Client: The target is a DUF1825 domain-containing protein from Eurybiavirus, with the sequence MKFFQSEVVQQELHQMQELYMDINKMGLMLSLDQKKEQLQKMMRLIEIQQTMYMRVSLSEDPEAKKLVDQVKNAAAMLGMPKEEIGPQFYDKLKENVRKMMKELPE

The starting minibinder is SKKDIALMFLRDILNMITSEAESSKDKKKLKKAEKKIEKLYDIVKKFESSDDPALKEKAIDFLNYIKEILKIIKKKIK

Structure prediction before any mutation:
């Protein structure tokens, strides 16, 4: 209850939702410059999500602990090692975006 | 809300699965990714029955996105 009522948590959730909507509105048929912009927004989104995951996972609030357990259980059902869910998971997501950015022509 | 955050984490999992499948030409890996994404669809489907209209709308959008990804993967397998 207290964790999800935090001003910082609410602000970060709002930021993630705005970035997510911006990325979706750009669609799939993008110019080179638009694709670079989309990937930059994706990188920013992943960074905020990594911060949010760390906040949730370190919280002593029982509801936050339940959320982490639910995410780990879902990942396990999908064949992901439980240890892969954590900061290293978001590092891999960022690396994937960086590879896509490097593959774009100048 | 807590469920909004859960949906975003589930989207992160989808993005990891599709990133690994996108670079693959191996039909075995593509079929594995397809099955994982179908299971993810079922997990997200549970959010569609929410009493919160905003959460329900986000779940429907996510389900539609998953369907489009599945179409792409199925074409690559064929």
């Amino acid at each position: 209850m207290k964790f999800f009522q935090s001003e910082v948590v609410q602000q970060e959730l709002h930021q993630m939702q705005e970035l997510y909507m911006d990325i979706n509105k750009m669609g799939l048929m993008l110019s080179l410059d638009q694709k670079k912009e989309q990937l930059q927004k994706m990188m920013r989104l992943i960074e905020i999500q990594q911060t949010m995951y760390m906040r949730v996972s370190l919280s002593e609030d029982p509801e936050a602990k339940k959320l982490v357990d639910q995410v780990k259980n879902a990942a396990a059902m999908l064949g992901m090692p439980k240890e892969e869910i954590g900061p290293q998971f978001y590092d891999k997501l960022k690396e994937n975006v960086r590879k896509m950015m490097k593959e774009l022509p100048e | 809300s807590k469920k909004d955050i859960a949906l975003m984490f589930l989207r992160d999992i989808l993005n990891m699965i599709t990133s690994e499948a996108e670079s693959s030409k191996d039909k075995k890996k593509l079929k594995k990714a397809e099955k994982k994404i179908e299971k993810l669809y079922d997990i997200v489907k549970k959010f569609e029955s929410s009493d919160d209209p905003a959460l329900k709308e986000k779940a429907i959008d996510f389900l539609n996105y998953i369907k489009e990804i599945l179409k792409i993967i199925k074409k690559k397998i064929k």

Consultant: All structures and binding effects here are computed predictions, not measurements.

Client: The first trial is M16->F in binder helix 1, where the methionine rests on target F89, K92 and L93. True or false: this boosts predicted affinity.

Consultant: False; predicted affinity stays about level, so the starting design remains the current lead. The ring keeps those partners and adds target M80. Either hydrophobic side chain seems to suit this patch.

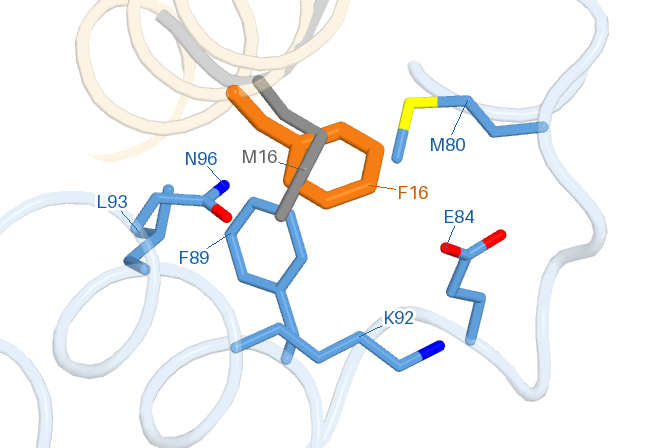
Binder M16->F near target M80, F89, K92 and L93, with the old side chain gray, the new one orange and target residues blue. Each close-up shows one of several predicted models, with close polar atoms joined by dashes; only those that persist from model to model count as bonds in the text.

Client: How do F9->L and K39->Y change predicted affinity? Binder F9 lies against target Y53, V71 and Y90, while K39, in helix 2, grazes target M77 and L78.

Consultant: They probably lower it, and both are dropped. No reliable bound arrangement emerges. Leucine may fill the aromatic pocket less well, but the tyrosine could also be responsible.

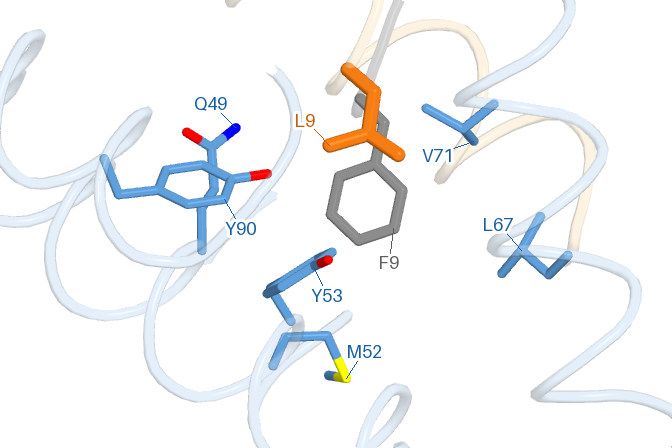
Binder F9->L among target M52, Y53, V71 and Y90.

Client: Binder F62, in helix 3, has no consistent contact with the target. Does F62->M hurt modelled binding?

Consultant: No, modelled binding is essentially unchanged, and F62 stays. Methionine only brushes target Y20, so there seems little to gain or lose in this pose.

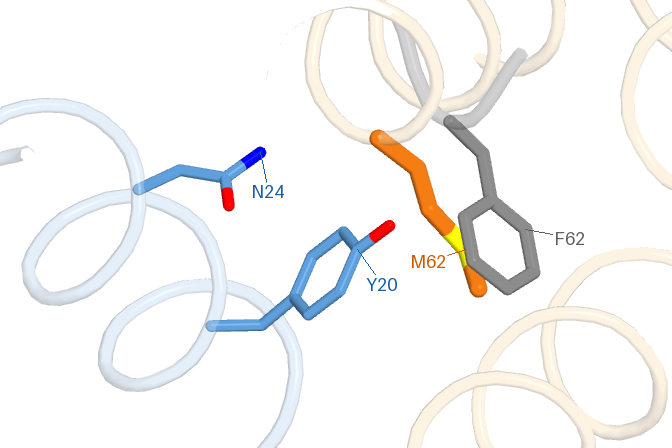
Binder F62->M beside target Y20 and N24.

Client: Binder S19 hydrogen-bonds to target N96, and binder K36 leans on target L78. Explain briefly what S19->T with K36->F does.

Consultant: The pair leaves predicted binding much as it is, and isn't kept. Threonine retains the hydrogen bond and reaches target M100, while phenylalanine still meets L78. With the main interactions preserved, small gains and losses elsewhere may cancel out.

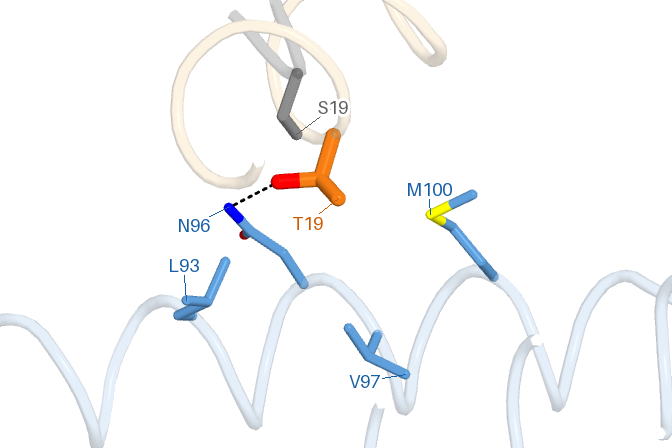
Binder S19->T near target N96 and M100.

Client: Is M8->R predicted to be deleterious? The binder's methionine nestles against target L13, M16 and Q17.

Consultant: Yes, deleterious in the prediction, so it is discarded. The complex has no dependable pose. A likely reason is that arginine brings a charge into a largely nonpolar site, where shedding its water is costly.

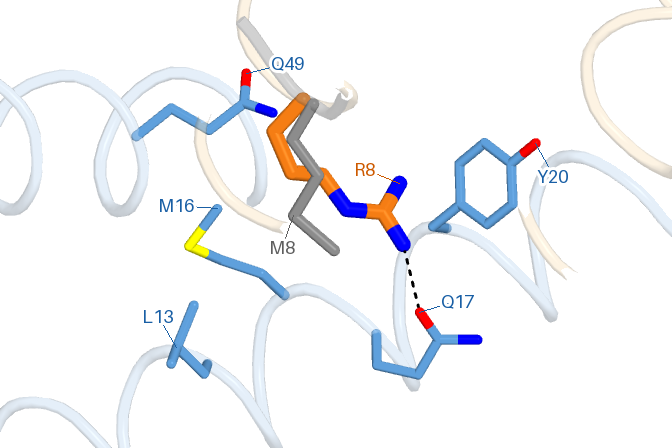
Binder M8->R among target L13, M16 and Q17.

Client: Binder D12 hydrogen-bonds to target Q49 and Y90 and touches F89 and L93. Binder K58 just skims target Q17. True or false: D12->N with K58->Y boosts predicted affinity.

Consultant: False; predicted affinity goes down, and neither is kept. The binder's placement becomes uncertain, leaving no contacts to interpret. Asparagine changes the hydrogen-bonding pattern and tyrosine adds bulk, and either could matter.

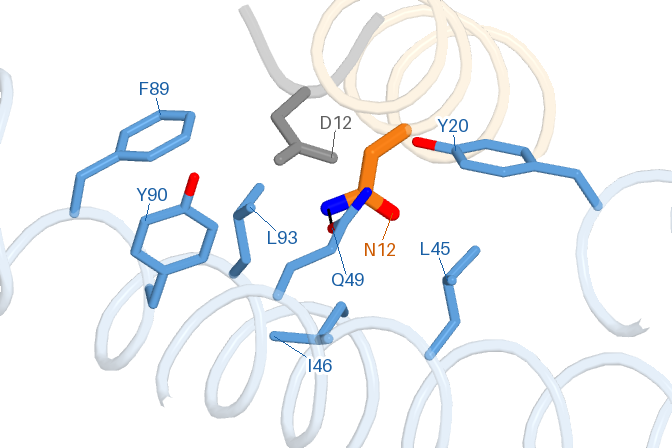
Binder D12->N near target Q49, F89, Y90 and L93.

Client: How does R11->Q change predicted affinity? The binder's arginine lies along target Y20 and hydrogen-bonds to N24.

Consultant: It probably leaves it about the same, so R11 stays. Glutamine keeps Y20 but loses the hydrogen bond, while binder Y65 comes against N24. That bond appears dispensable.

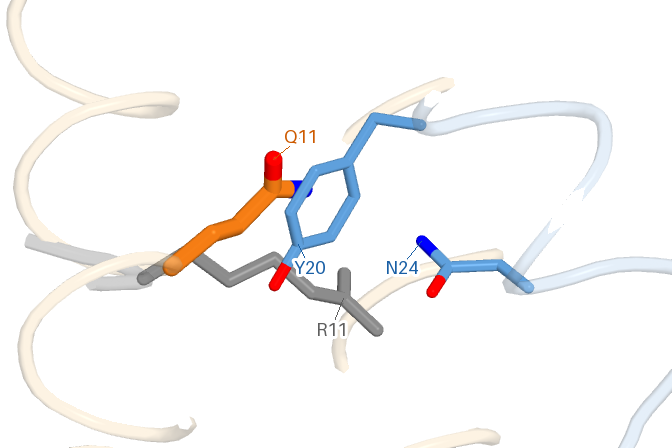
Binder R11->Q beside target Y20 and N24.

Client: Does D12->G hurt modelled binding? Again, this is the binder aspartate bonded to target Q49 and Y90, beside F89 and L93.

Consultant: No, it is predicted to help, and this becomes the current lead. Glycine makes only faint contact with target Q49, F89 and L93. Binder F9 trades target Y90 for V56, and the backbone of binder F62 bonds to target Y20. Removing the side chain may let the helix settle better, which asparagine, being aspartate's size, would not allow.

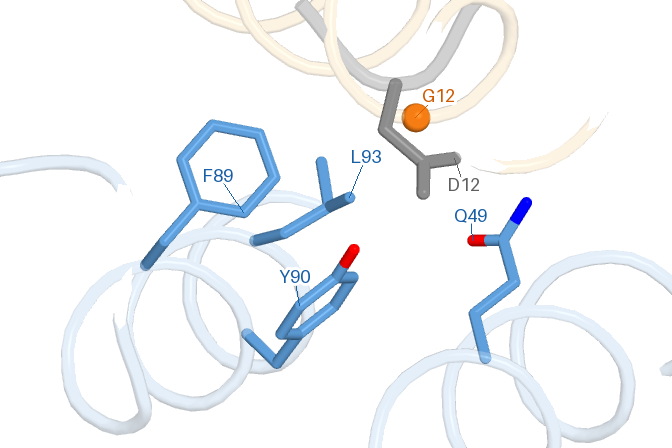
Binder D12->G near target Q49, F89, Y90 and L93.

Client: Binder I5 touches target F4, L13, M52 and L67. Binder M8 now meets target M16 and Y20, with its backbone bonded to Q49. What do I5->L and M8->I do together?

Consultant: They boost predicted binding, and both join the current lead. Leucine keeps the same partners. Isoleucine keeps the backbone bond and fits against target M16, Q17 and Q49, although binder F62 loses its bond to Y20. Both positions stay hydrophobic, so a better match of shape is plausible, but the credit can't be divided.

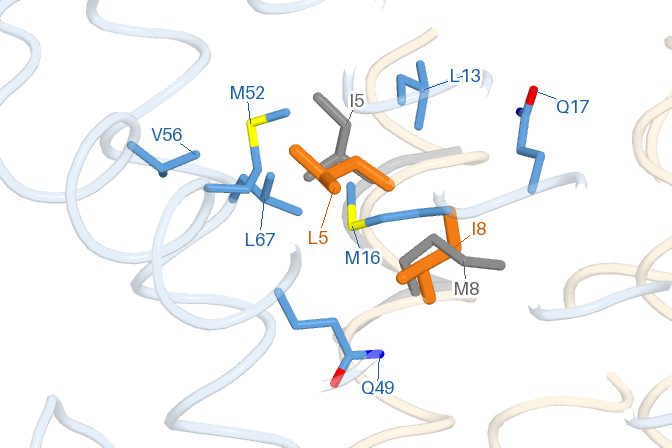
Binder I5->L and M8->I among target L13, M16, Q17, Q49, M52 and L67.

Client: Is I8->S with F62->M predicted to be deleterious? Binder I8 has the contacts you just described, and F62 now rests on target Y20.

Consultant: Yes, strongly so in the prediction, and both are rejected. Serine's backbone bonds to target Y20 and Q49, but the packing against target M16 and Q17 is gone, and methionine loses hold of Y20. Lost nonpolar contact is the likely cost. F62->M was neutral earlier, but F62 had no steady partner then, so it may share the blame.

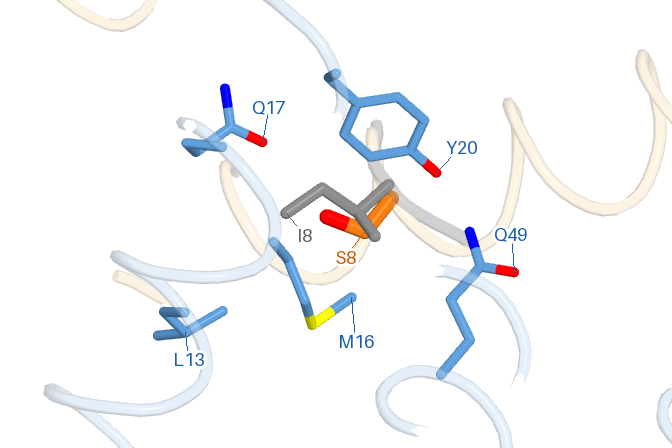
Binder I8->S near target M16, Q17, Y20 and Q49.

Client: Next come K2->A, L7->Y, I13->Y and I17->V. Binder K2 forms a salt bridge with target E63 and touches F4 and L67, L7 has no regular partner, I13 sits on target A75, and I17 grazes target L78. True or false: these boost predicted affinity.

Consultant: False; predicted affinity falls sharply, and the current lead stands. No trustworthy pose remains. Losing the salt bridge or crowding A75 with tyrosine could each contribute, but neither is tested alone.

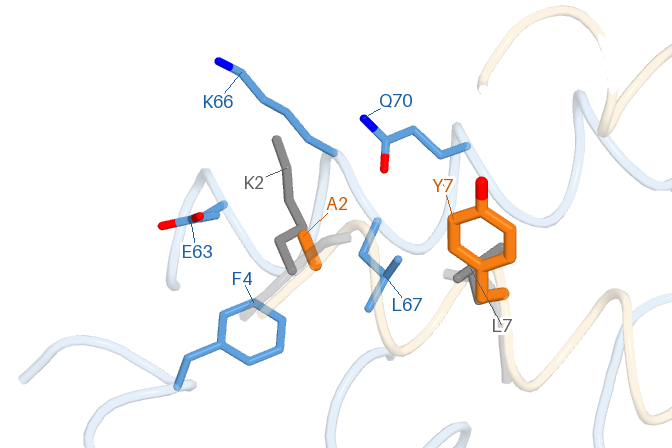
Binder K2->A and L7->Y, with target F4, E63 and L67.

Client: How do I13->S, L40->Q, D61->E and F62->L change predicted affinity? The original residues touch target A75, L78, M21 and Y20, respectively.

Consultant: They probably lower it a great deal, and none is kept. The binder finds no convincing position. Serine and glutamine put polar groups against nonpolar A75 and L78, a plausible cost, though the helix 3 mutations may matter too.

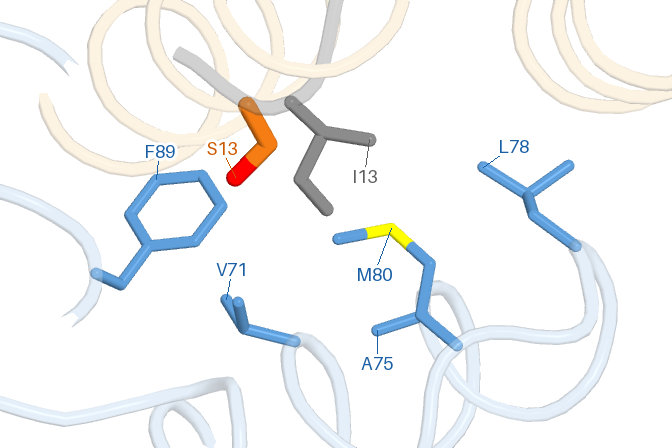
Binder I13->S, laid onto the earlier design's pose, near target V71, A75, L78 and M80.

Client: Do K2->D and F9->Y hurt modelled binding? Binder K2 pairs with target E63, and F9 is enclosed by target M52, Y53, V56, L67 and V71.

Consultant: Yes, they hurt it badly in the prediction and are dropped. The pose is too uncertain to read. Aspartate would face a like charge, and tyrosine would push a hydroxyl into a greasy pocket; either might be enough.

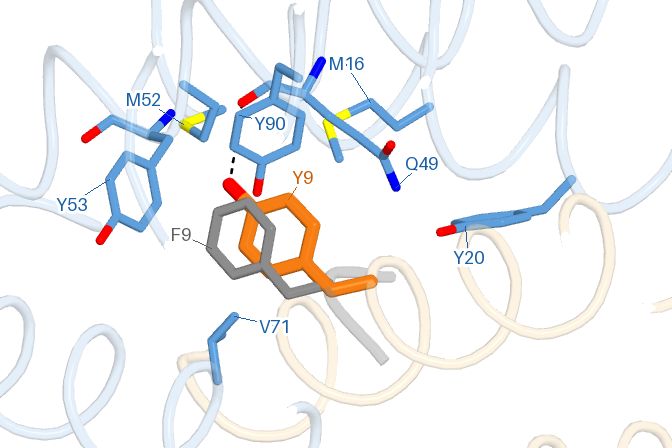
Binder F9->Y among target M52, Y53, V71 and Y90.

Client: Binder S1, at the chain's tip, brushes target F4 and L13, and I69, in helix 3, brushes target L28. Explain briefly what S1->N with I69->H does.

Consultant: It boosts predicted binding, giving a new current lead. Asparagine packs more fully against F4 and L13, and histidine against L28. Binder L5, L7 and R11 also pick up target M16, Y20 and I23, respectively. Firmer contact at both edges of the interface may explain the gain.

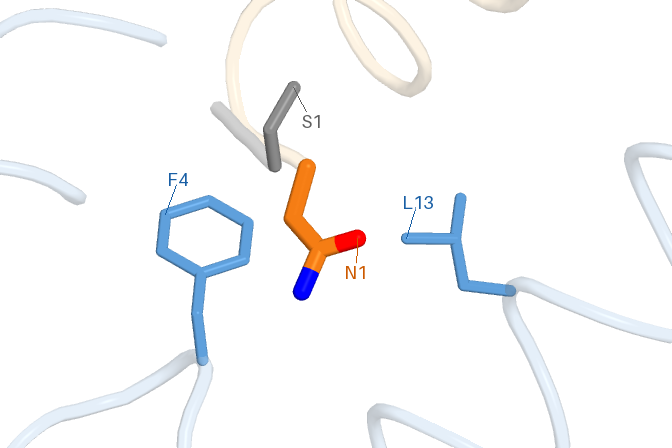
Binder S1->N beside target F4 and L13.

Client: Are K2->L, M16->F, E68->K and I72->F predicted to be deleterious? Binder K2 bridges to target E63, and M16 rests on target F89, K92 and L93. Binder E68 hydrogen-bonds to the backbone of target L28, which I72 also touches.

Consultant: Yes, severely in the prediction, so the current lead is unchanged. The salt bridge and that hydrogen bond vanish, and F72 hardly reaches L28. F16 again adds target M80. Since M16->F was neutral alone, the other mutations are likelier causes.

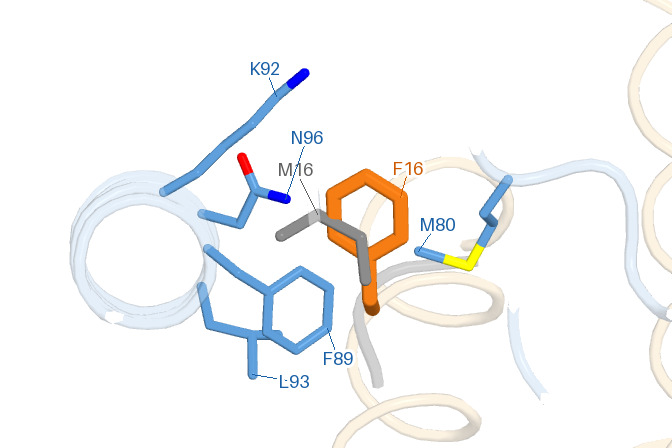
Binder M16->F near target M80, F89, K92 and L93.

Client: Binder A6 only just reaches target L67. True or false: A6->L boosts predicted affinity.

Consultant: False; predicted affinity stays roughly level, and A6 is retained. Leucine packs against target L67 and Q70, but binder L5 loses target F4 and binder Y65 loses target G27. There seems to be room here, though the losses may offset the gain.

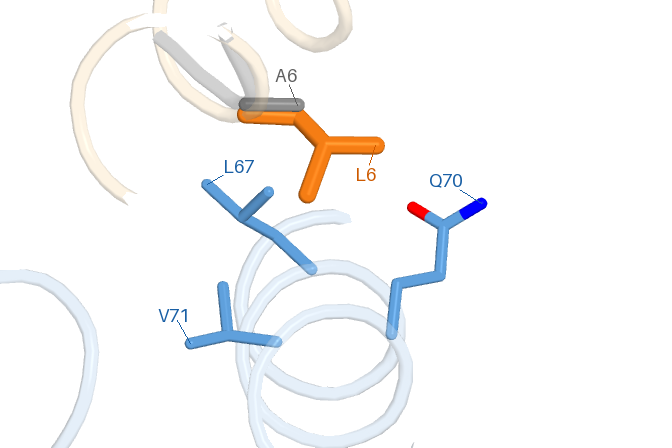
Binder A6->L beside target L67, Q70 and V71.

Client: How does L5->E change predicted affinity? The binder's leucine sits among target F4, L13, M16, M52 and L67.

Consultant: It probably lowers it steeply, so L5 stays. No credible pose is found. This hydrophobic pocket accepts isoleucine or leucine, but likely offers nothing to compensate a buried carboxylate.

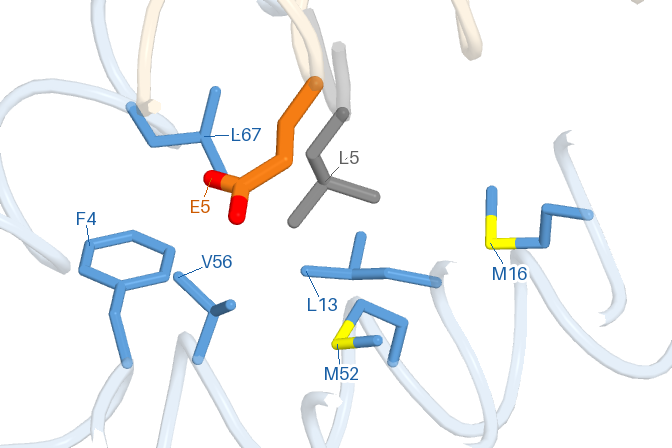
Binder L5->E among target F4, L13, M16, M52 and L67.

Client: Do A6->M, E20->R, D61->A and I72->R hurt modelled binding? Binder A6 grazes target L67, E20 and D61 form salt bridges with target K92 and K25, respectively, and I72 touches target L28.

Consultant: No, they are predicted to help greatly, and all enter the current lead. Methionine spans target L67, Q70 and V71. R20 bridges to target E84, despite lying near positive K92. Alanine gives up its predecessor's salt bridge and rests on target M21, while R72 hydrogen-bonds to the backbone of L28. Binder I13 and M16 also gain target M80. Broader packing and new polar links may both contribute, but no single mutation can be credited.

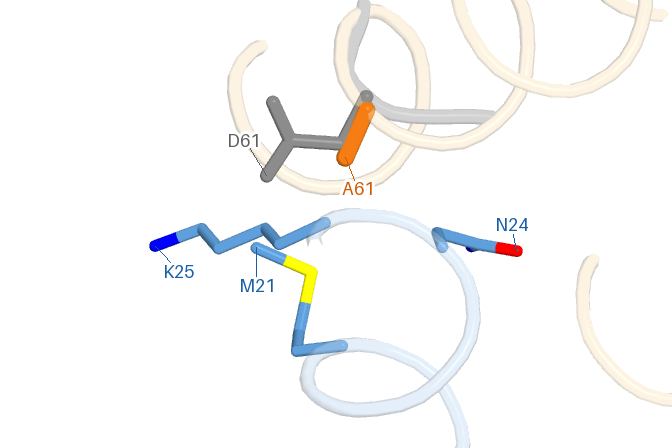
Binder D61->A near target M21, N24 and K25.

Client: Binder K39 skims target M77 and L78. Binder K58 hydrogen-bonds to target Q17 and lies against Y20 and M21. What do K39->H and K58->Q do?

Consultant: They leave predicted binding about as it is, and aren't adopted. Histidine bonds to the backbone of M77, while glutamine keeps Y20 and M21 but loses Q17. One hydrogen bond may simply make up for the other.

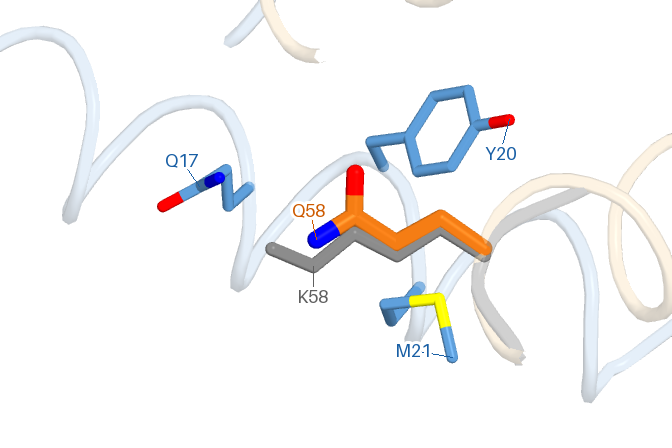
Binder K58->Q beside target Q17, Y20 and M21.

Client: Which design comes out best overall?

Consultant: The current lead, carrying S1->N, I5->L, A6->M, M8->I, D12->G, E20->R, D61->A, I69->H and I72->R. It has a confidently modelled interface and is predicted to bind far better than the start. Its sequence is NKKDLMLIFLRGILNMITSRAESSKDKKKLKKAEKKIEKLYDIVKKFESSDDPALKEKAIAFLNYIKEHLKRIKKKIK

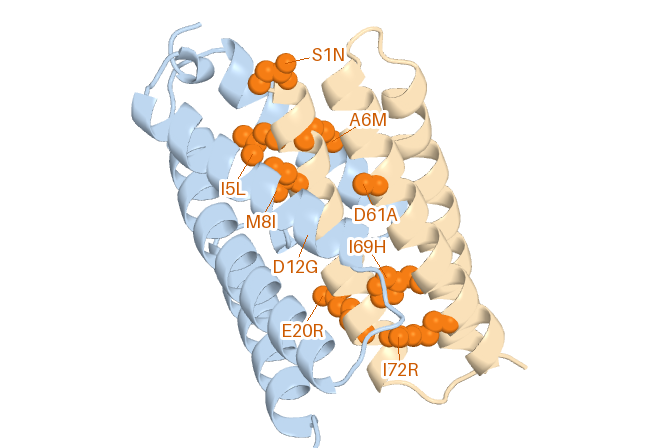
The final complex, with the target pale blue, the binder pale orange and side chains that differ from the start as orange spheres.

Client: What does this target want from a binder?

Consultant: The predictions favor a hydrophobic face on binder helix 1. That means leucine at 5 in the pocket of target F4, L13, M52 and L67, isoleucine at 8 against target M16, and phenylalanine at 9 against target Y53, V71 and Y90. Glycine does best among the residues tried at 12, and position 16 accepts methionine or phenylalanine.

Around that core, the favored design has binder K2 and R20 paired with target E63 and E84, M6 along target L67 and V71, and I13 and L40 covering target A75 and L78. Helix 3 sets A61 and F62 against target M21 and Y20, and E68, H69 and R72 around target L28. Support for these choices comes from grouped mutations, so it is less certain.

Above all, the predictions argue against charge at binder positions 5 and 8. More tentatively, they disfavor serine at 8 and replacing K2, F9 or I13. Extra contacts alone, as with F16 or L6, need not improve predicted binding.